# Mutating a nanobody against an antibiotic biosynthesis monooxygenase family protein

The target, an antibiotic biosynthesis monooxygenase family protein: MTQSESHVFRVDKFAVPDEARDEFLRQLLSKEDTIRAQPGFVQTFVLEQSSGPGEFNFVTIVEWENQDDFENARETIGALHERRNFDPQELFSRLGIEADIATYTQIDE

The starting binder, a nanobody: EVQLLESGGGEVQPGGSLRLSCAASGFTFSDYAISWYRQAPGKQREWVSTITSGGNTRYAESVKGRFTISRDNAKNTLYLQMSSLRAEDTAVYYCARMADPWGDEEGVYRTVWGQGTLVTVKP

Predicted structure:
């Protein structure tokens, strides 16, 4: 009923060069257990392009119960990266990975 | 608006030196890793070097020992000092701020590229 309780879908689209695929996937999947354990986590999809001329060959979708739970999860992942001295921008730069990232809400009417 | 603007390109003899600059605006420069890329005619764009927000540096193997990346956070400026230049270093050089999926601001959700500056090492 209220808009503040609508589920939030974080959709990350990646253009990943062929030679970067394995390292990209290793890094992406290494965080999956932490993401799944966060308050408000609903489900996740990790998708690889199977056909078509689209420029993004990987898409991840994570559904959260609300915006606050998503923001808290983002802070938790950021702290994990800092603790492990992992810099996503450095990784994406070295591997040539481009991204297009946004949050979405579902249209129900 | 997030913008990156490269300068300092030009013609140089083999073995020579050149310093590139990248002026950043529209974001808190000190919070982000910034990188140099290059693209030679007919080639794919390739990564050259990155400096993190904390000042840590990484280099492509082909430029290690010859190129030095640095930043001046007070001036919102990224630098690439190039020395011992070779013909294969001829390229358009770009600075870039790559996306960060876990960043706090909308501006980090998309890669930002500069327009590039041409470096030509004469044969």

The site spanned target helices and strands. The binder's CDR1, CDR2 and nearby framework met a helix bearing target Gln89, Glu90, Ser93 and Arg94. CDR3 set Pro101 against target Phe92 and Ile101, and Trp102 against target Lys31, Ile77, His81 and Pro88. Numbering runs sequentially along each chain and follows no antibody scheme.

All structures and binding effects here were predicted by computer, so experiments might tell a different story. A script chose the mutations, and each mutant was built on and compared with the best design so far, called the reference.

1. With Pro101Ala + Tyr109Ala, predicted affinity fell sharply. In CDR3, Pro101 had rested on target Phe92 and Ile101, while Tyr109 had lain against Ile101 and hydrogen-bonded to target Arg74. The mutant could not be placed reliably, but removing both rings probably stripped away useful nonpolar contact.

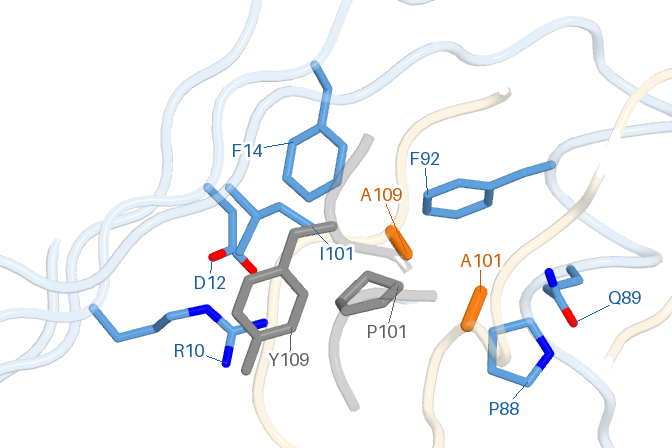
Pro101Ala + Tyr109Ala laid onto the reference pose, with old side chains gray, new ones orange, and target residues, including Arg10, Phe92 and Ile101, blue. Dashes in these pictures mark polar contacts in a single prediction; the text counts only contacts that most of the models share.

2. With Pro101Ala alone, the binder was predicted to bind worse. Alanine kept the backbone hydrogen bond to target Arg10 and added contact with Phe14, but binder Tyr109 lost its backbone bond to target Ile101, and binder Trp102 traded target Ile77 for Phe86 and Phe92. The milder loss suggested that truncating Tyr109 had added to the previous mutant's trouble.

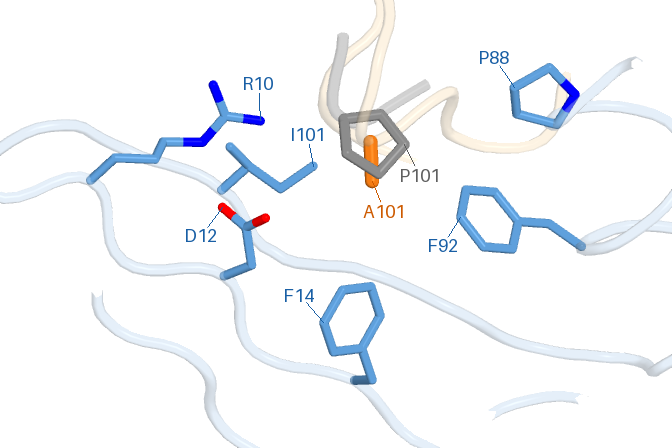
Pro101Ala beside target Arg10, Phe14, Phe92 and Ile101.

3. The Pro101Ala + Tyr109Leu mutant was a weaker predicted binder than the reference. Leucine gave up the hydrogen bond to target Arg74 but kept both packing and a backbone bond with target Ile101. That may explain why this pair fared less badly than the double alanine.

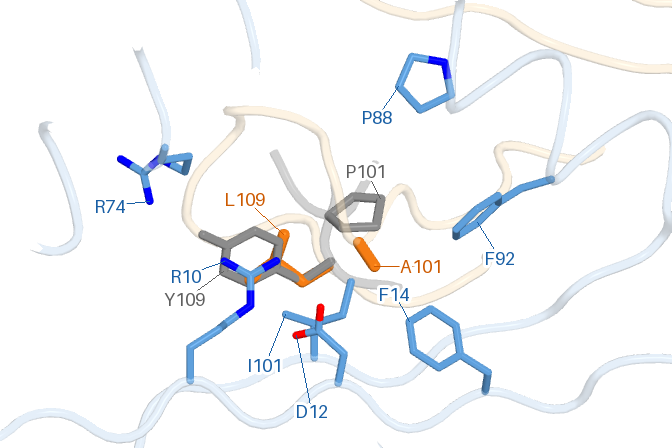
Pro101Ala + Tyr109Leu near target Phe14, Arg74, Phe92 and Ile101.

4. With Thr111Asn, computed affinity dropped steeply. This CDR3 threonine had only grazed target Ile97, Glu98 and Ala99, and the mutant had no dependable pose. Such light contacts did not explain the loss, though the branched threonine may have helped keep the backbone extended.

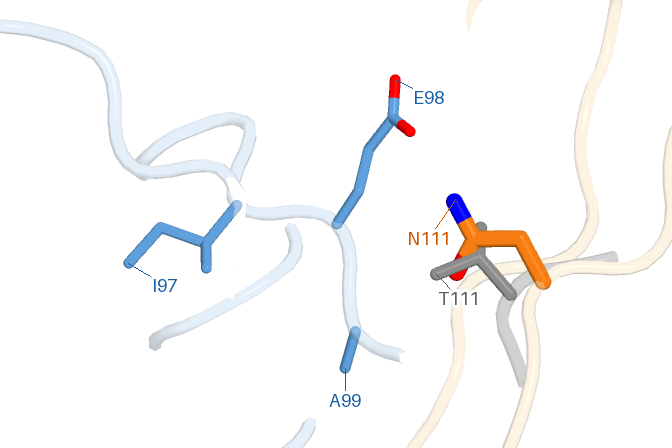
Thr111Asn next to target Ile97, Glu98 and Ala99.

5. With Ser35Gln in place, the binder was expected to bind far worse. The small CDR1 serine had hydrogen-bonded to target Ser93. No trustworthy complex emerged, and a likely reading is that glutamine was too long for this close approach to the helix.

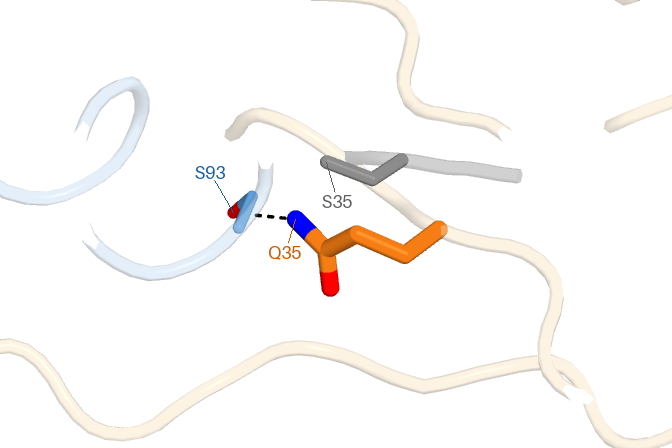
Ser35Gln opposite target Ser93.

6. The Tyr32Lys + Tyr109Phe mutant was about level with the reference in predicted binding and was not kept. In CDR1, lysine leaned on target Gln89 as tyrosine had. Phe109 retained the backbone bond to target Ile101 but lost its packing there and the bond to target Arg74, suggesting that the tyrosine hydroxyl was dispensable.

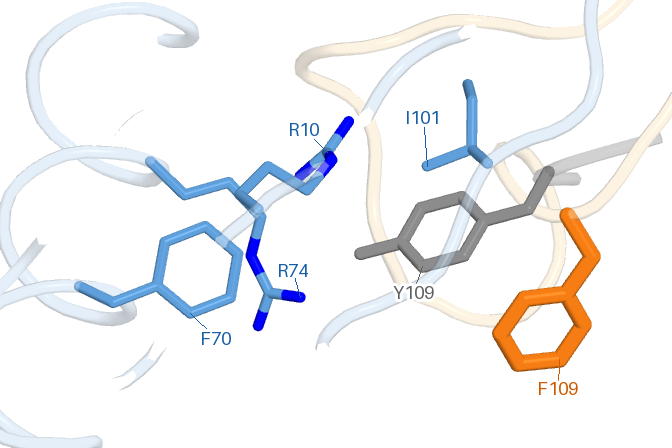
Tyr109Phe among target Arg10, Phe70, Arg74 and Ile101.

7. With Asp100Ser + Tyr109Leu, modelled affinity fell. In CDR3, Ser100 still touched target Gln89 but no longer Pro88, and Leu109 lacked the bonds to target Arg74 and Ile101. Binder Met98 also lost its backbone bond to Gln89. The hold on the helix seemed to loosen, although neither mutation could be blamed alone.

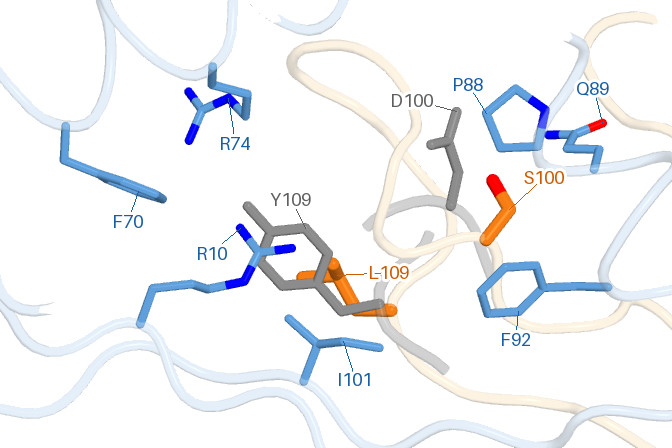
Asp100Ser + Tyr109Leu with target Arg74, Pro88, Gln89 and Ile101.

8. With Ala33Gly + Pro101Leu, the binder was predicted to bind less well. Ala33 in CDR1 had met target Gln89 through packing and a backbone hydrogen bond, and Pro101 had sat against target Phe92. The new pose was uncertain. Glycine might have slackened CDR1, or leucine might have crowded its neighbours.

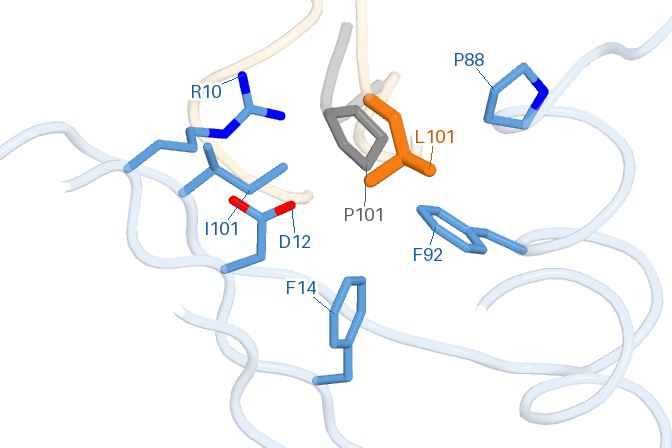
Pro101Leu beside target Arg10, Phe14, Phe92 and Ile101.

9. The Pro101Met + Tyr109Ser mutant was computed to be a weaker binder, leaving the starting design as the reference. Both original rings had touched target Ile101. Their replacements could not be located with confidence, but a flexible chain and a small polar group may have covered that greasy residue poorly.

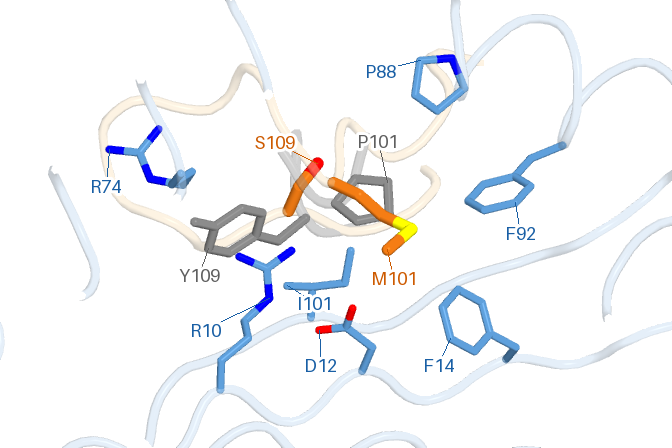
Pro101Met + Tyr109Ser near target Arg74, Phe92 and Ile101.

10. With Ser53Lys, predicted affinity rose, and this mutant became the reference. The CDR2 serine had made no lasting contact with the target, whereas lysine formed a salt bridge with target Glu82. Its length and positive charge apparently extended the interface without disturbing the existing contacts.

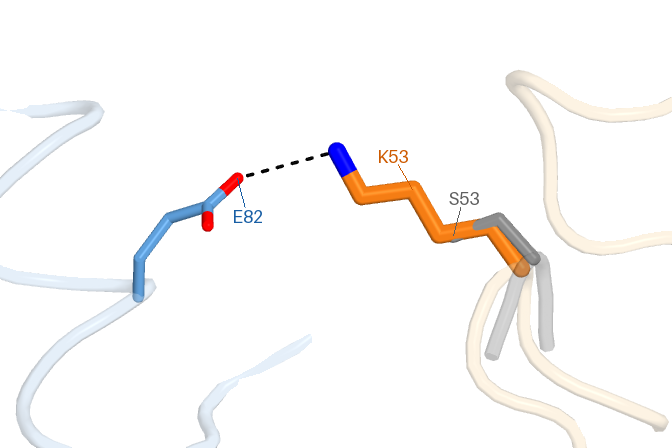
Ser53Lys and target Glu82.

11. With Ser35Glu + Thr50Ile, the binder was expected to bind much worse. Ser35 had bonded to target Ser93, and Thr50 in CDR2 had rested on target Glu90. No reliable pose was found. A longer residue at 35 was again suspect, this time bringing negative charge toward an acidic neighbour, but isoleucine could also have contributed.

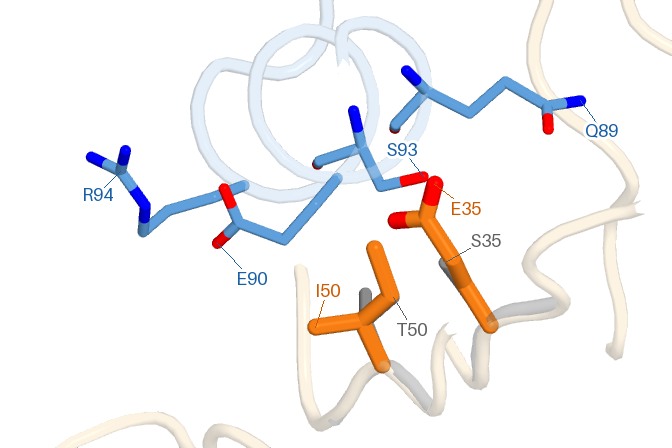
Ser35Glu + Thr50Ile laid onto the reference pose, by target Gln89, Glu90, Ser93 and Arg94.

12. The Ala33Ser + Asp104Gly mutant was a stronger predicted binder and became the reference. Ser33 preserved the contacts with target Gln89 and added a hydrogen bond to target Asp87, a natural partner for a hydroxyl. CDR3 position 104 only brushed target Arg74 before and after. The new bond offered one explanation, but the backbone freedom of glycine could also have mattered.

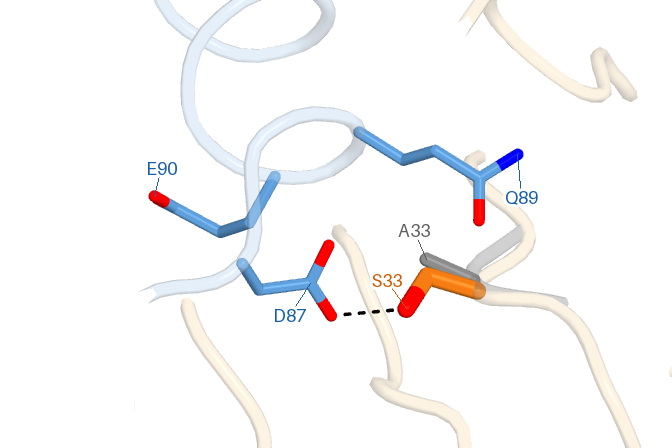
Ala33Ser beside target Asp87, Gln89 and Glu90.

13. With Ala99Tyr + Pro101Lys, computed affinity fell heavily. The binder's Ala99, in CDR3, had lightly touched target Gln89, Phe92 and Ala99, while Pro101 had nestled against target Phe14, Phe92 and Ile101. The mutant's placement was unresolved. Extra bulk, or a charge among those nonpolar residues, plausibly spoiled the fit.

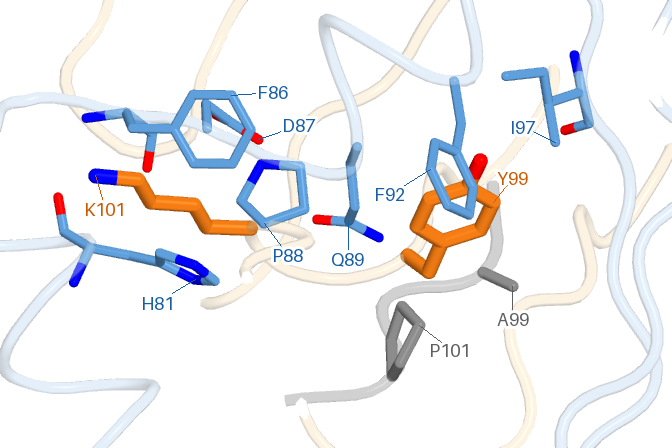
Ala99Tyr + Pro101Lys laid onto the reference pose, near target His81, Pro88, Gln89 and Phe92.

14. With Ser33Gly + Thr111Tyr, the binder was predicted to bind far worse. Glycine removed the hydroxyl that had bonded to target Asp87, and tyrosine put a large ring where threonine had skimmed target Glu98 and Ala99. No convincing pose resulted, and either change could have been responsible.

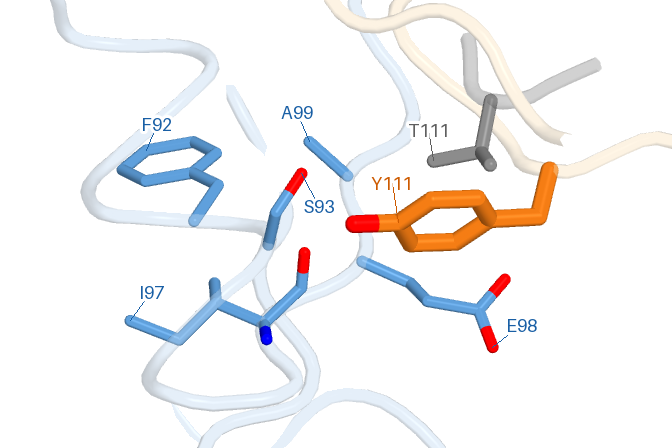
Thr111Tyr laid onto the reference pose, by target Ile97, Glu98 and Ala99.

15. The Asp100Val + Pro101Arg mutant was a much weaker binder in the predictions. Binder Asp100 had lain against target Pro88 and Gln89, with Pro101 in the adjoining hydrophobic patch. The new contacts could not be trusted, but arginine seemed as poorly suited to that patch as lysine, and valine may have added strain.

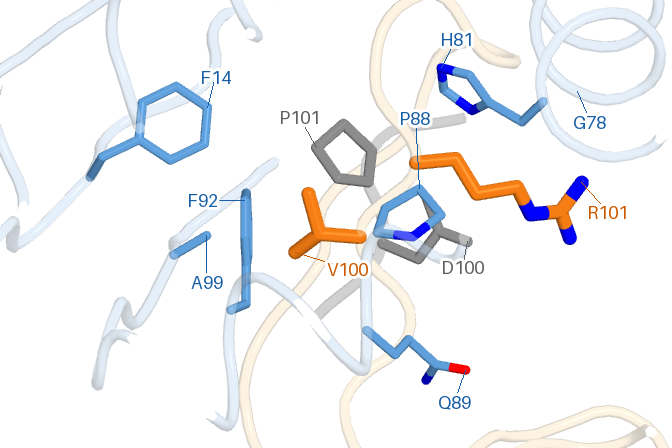
Asp100Val + Pro101Arg laid onto the reference pose, near target Phe14, Pro88, Gln89 and Phe92.

16. With Arg58Thr + Pro101Ala, predicted affinity rose, and both mutations entered the reference. In CDR2, Thr58 replaced a salt bridge to target Glu90 with a hydrogen bond and removed a positive charge near target Arg94. Ala101 kept proline's contacts and added target Asp12. Elsewhere, binder Asn56 bonded to target Asn85 and binder Trp102 reached target Phe24 and Gln27, though Tyr109 lost its backbone bond. Since Pro101Ala alone had hurt the starting design, relief of charge repulsion was a plausible cause, but Arg58Thr was not tested separately and the background had changed.

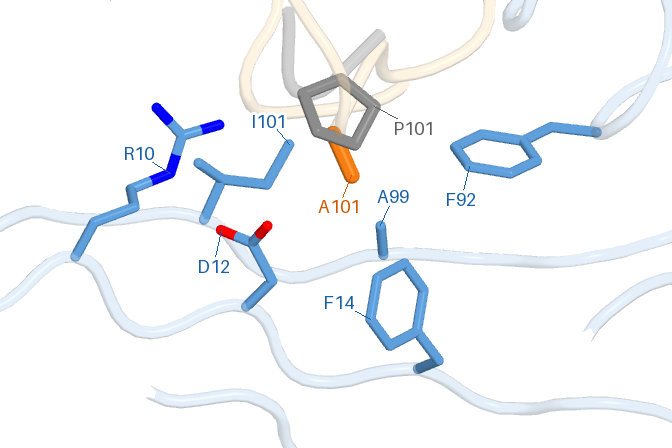
Pro101Ala among target Arg10, Asp12, Phe14, Phe92 and Ile101.

17. With Ala99Trp + Trp102Tyr, the binder was expected to bind far worse. Trp99 gained packing against target Phe14, Phe92 and the stretch from Ile97 to Ile101. Tyr102, however, held no stable contact, whereas tryptophan had engaged a broad pocket including target Phe24, Leu28, His81 and Phe86. The new contacts apparently could not make up for vacating it.

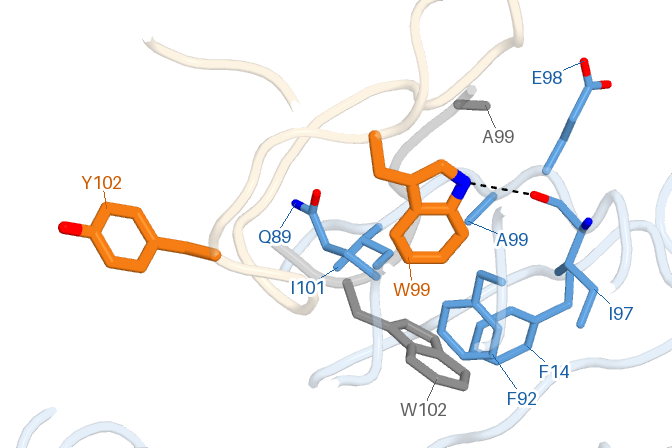
Ala99Trp + Trp102Tyr, with the old binder laid onto the new pose, near target Phe14, Phe92, Ile97 and Ile101.

18. The Gly103Asp + Gly104Leu mutant was a far weaker predicted binder than the reference. Both CDR3 glycines had made only glancing contact with target Arg74, and the mutant had no clear pose, so contacts explained little. The loop may have needed glycine's flexibility, particularly at 103, to seat Trp102.

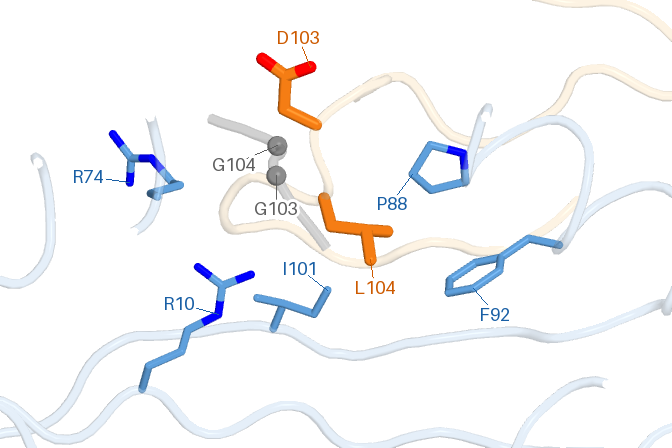
Gly103Asp + Gly104Leu near target Arg10, Arg74 and Ile101.

19. With Asp100Leu, modelled affinity dropped sharply, and the reference stood. The binder's aspartate had packed against target Pro88 and Gln89, and the leucine mutant could not be positioned reliably. Together with the serine and valine mutants, this suggested that aspartate's shape or charge helped organize the loop.

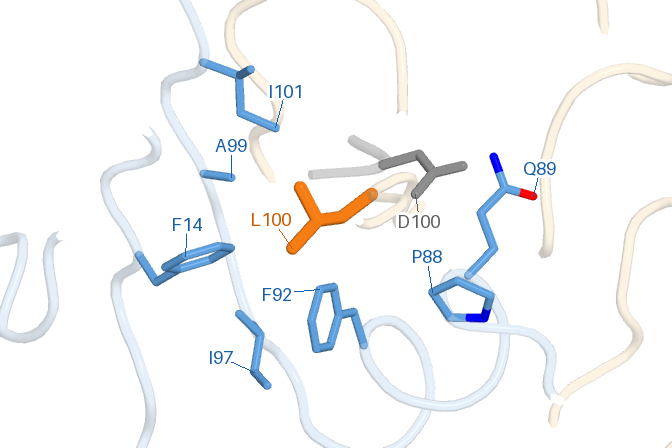
Asp100Leu beside target Pro88, Gln89 and Phe92.

The best design overall was mutant 16, carrying Ala33Ser + Ser53Lys + Arg58Thr + Pro101Ala + Asp104Gly. It was predicted to bind far better than the starting nanobody, with moderate confidence in its modelled interface.

Its sequence: EVQLLESGGGEVQPGGSLRLSCAASGFTFSDYSISWYRQAPGKQREWVSTITKGGNTTYAESVKGRFTISRDNAKNTLYLQMSSLRAEDTAVYYCARMADAWGGEEGVYRTVWGQGTLVTVKP

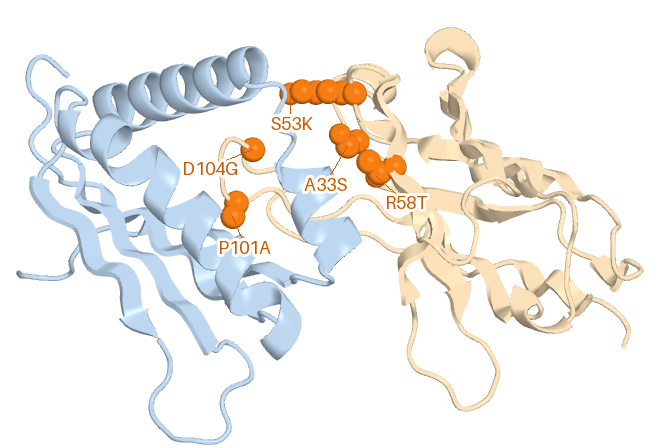
The final complex, with the target pale blue, the binder pale orange and side chains that differ from the start as orange spheres.

The predictions favored a binder that anchored CDR3 in the target's hydrophobic pocket. That meant tryptophan at binder position 102, among target Phe14, Phe24, Leu28, Phe86 and Phe92, and a compact proline or alanine at 101, its backbone bonded to target Arg10. Which of the two served better may have depended on the other mutations. Around them, the favored binder had Ala99, Asp100, glycines at 103 and 104, an aromatic ring at 109 and Thr111, with Glu105 forming a salt bridge to target Arg74.

Along the target's Asp87 to Arg94 stretch, the predictions favored small hydroxyl side chains: binder Ser33 for Asp87, Ser35 for Ser93 and Thr58 for Glu90, supported by binder Tyr37, Trp47 and Met98. Lysine at 53 also helped, although its salt bridge to target Glu82 was not among the final contacts.

They disfavored longer side chains at binder position 35, bulky or positive ones at 101, and replacement of Asp100 or Thr111. Large rings at 99, loss of Trp102 and replacement of the glycine pair also fared badly, though each of those changes was seen only in a double mutant.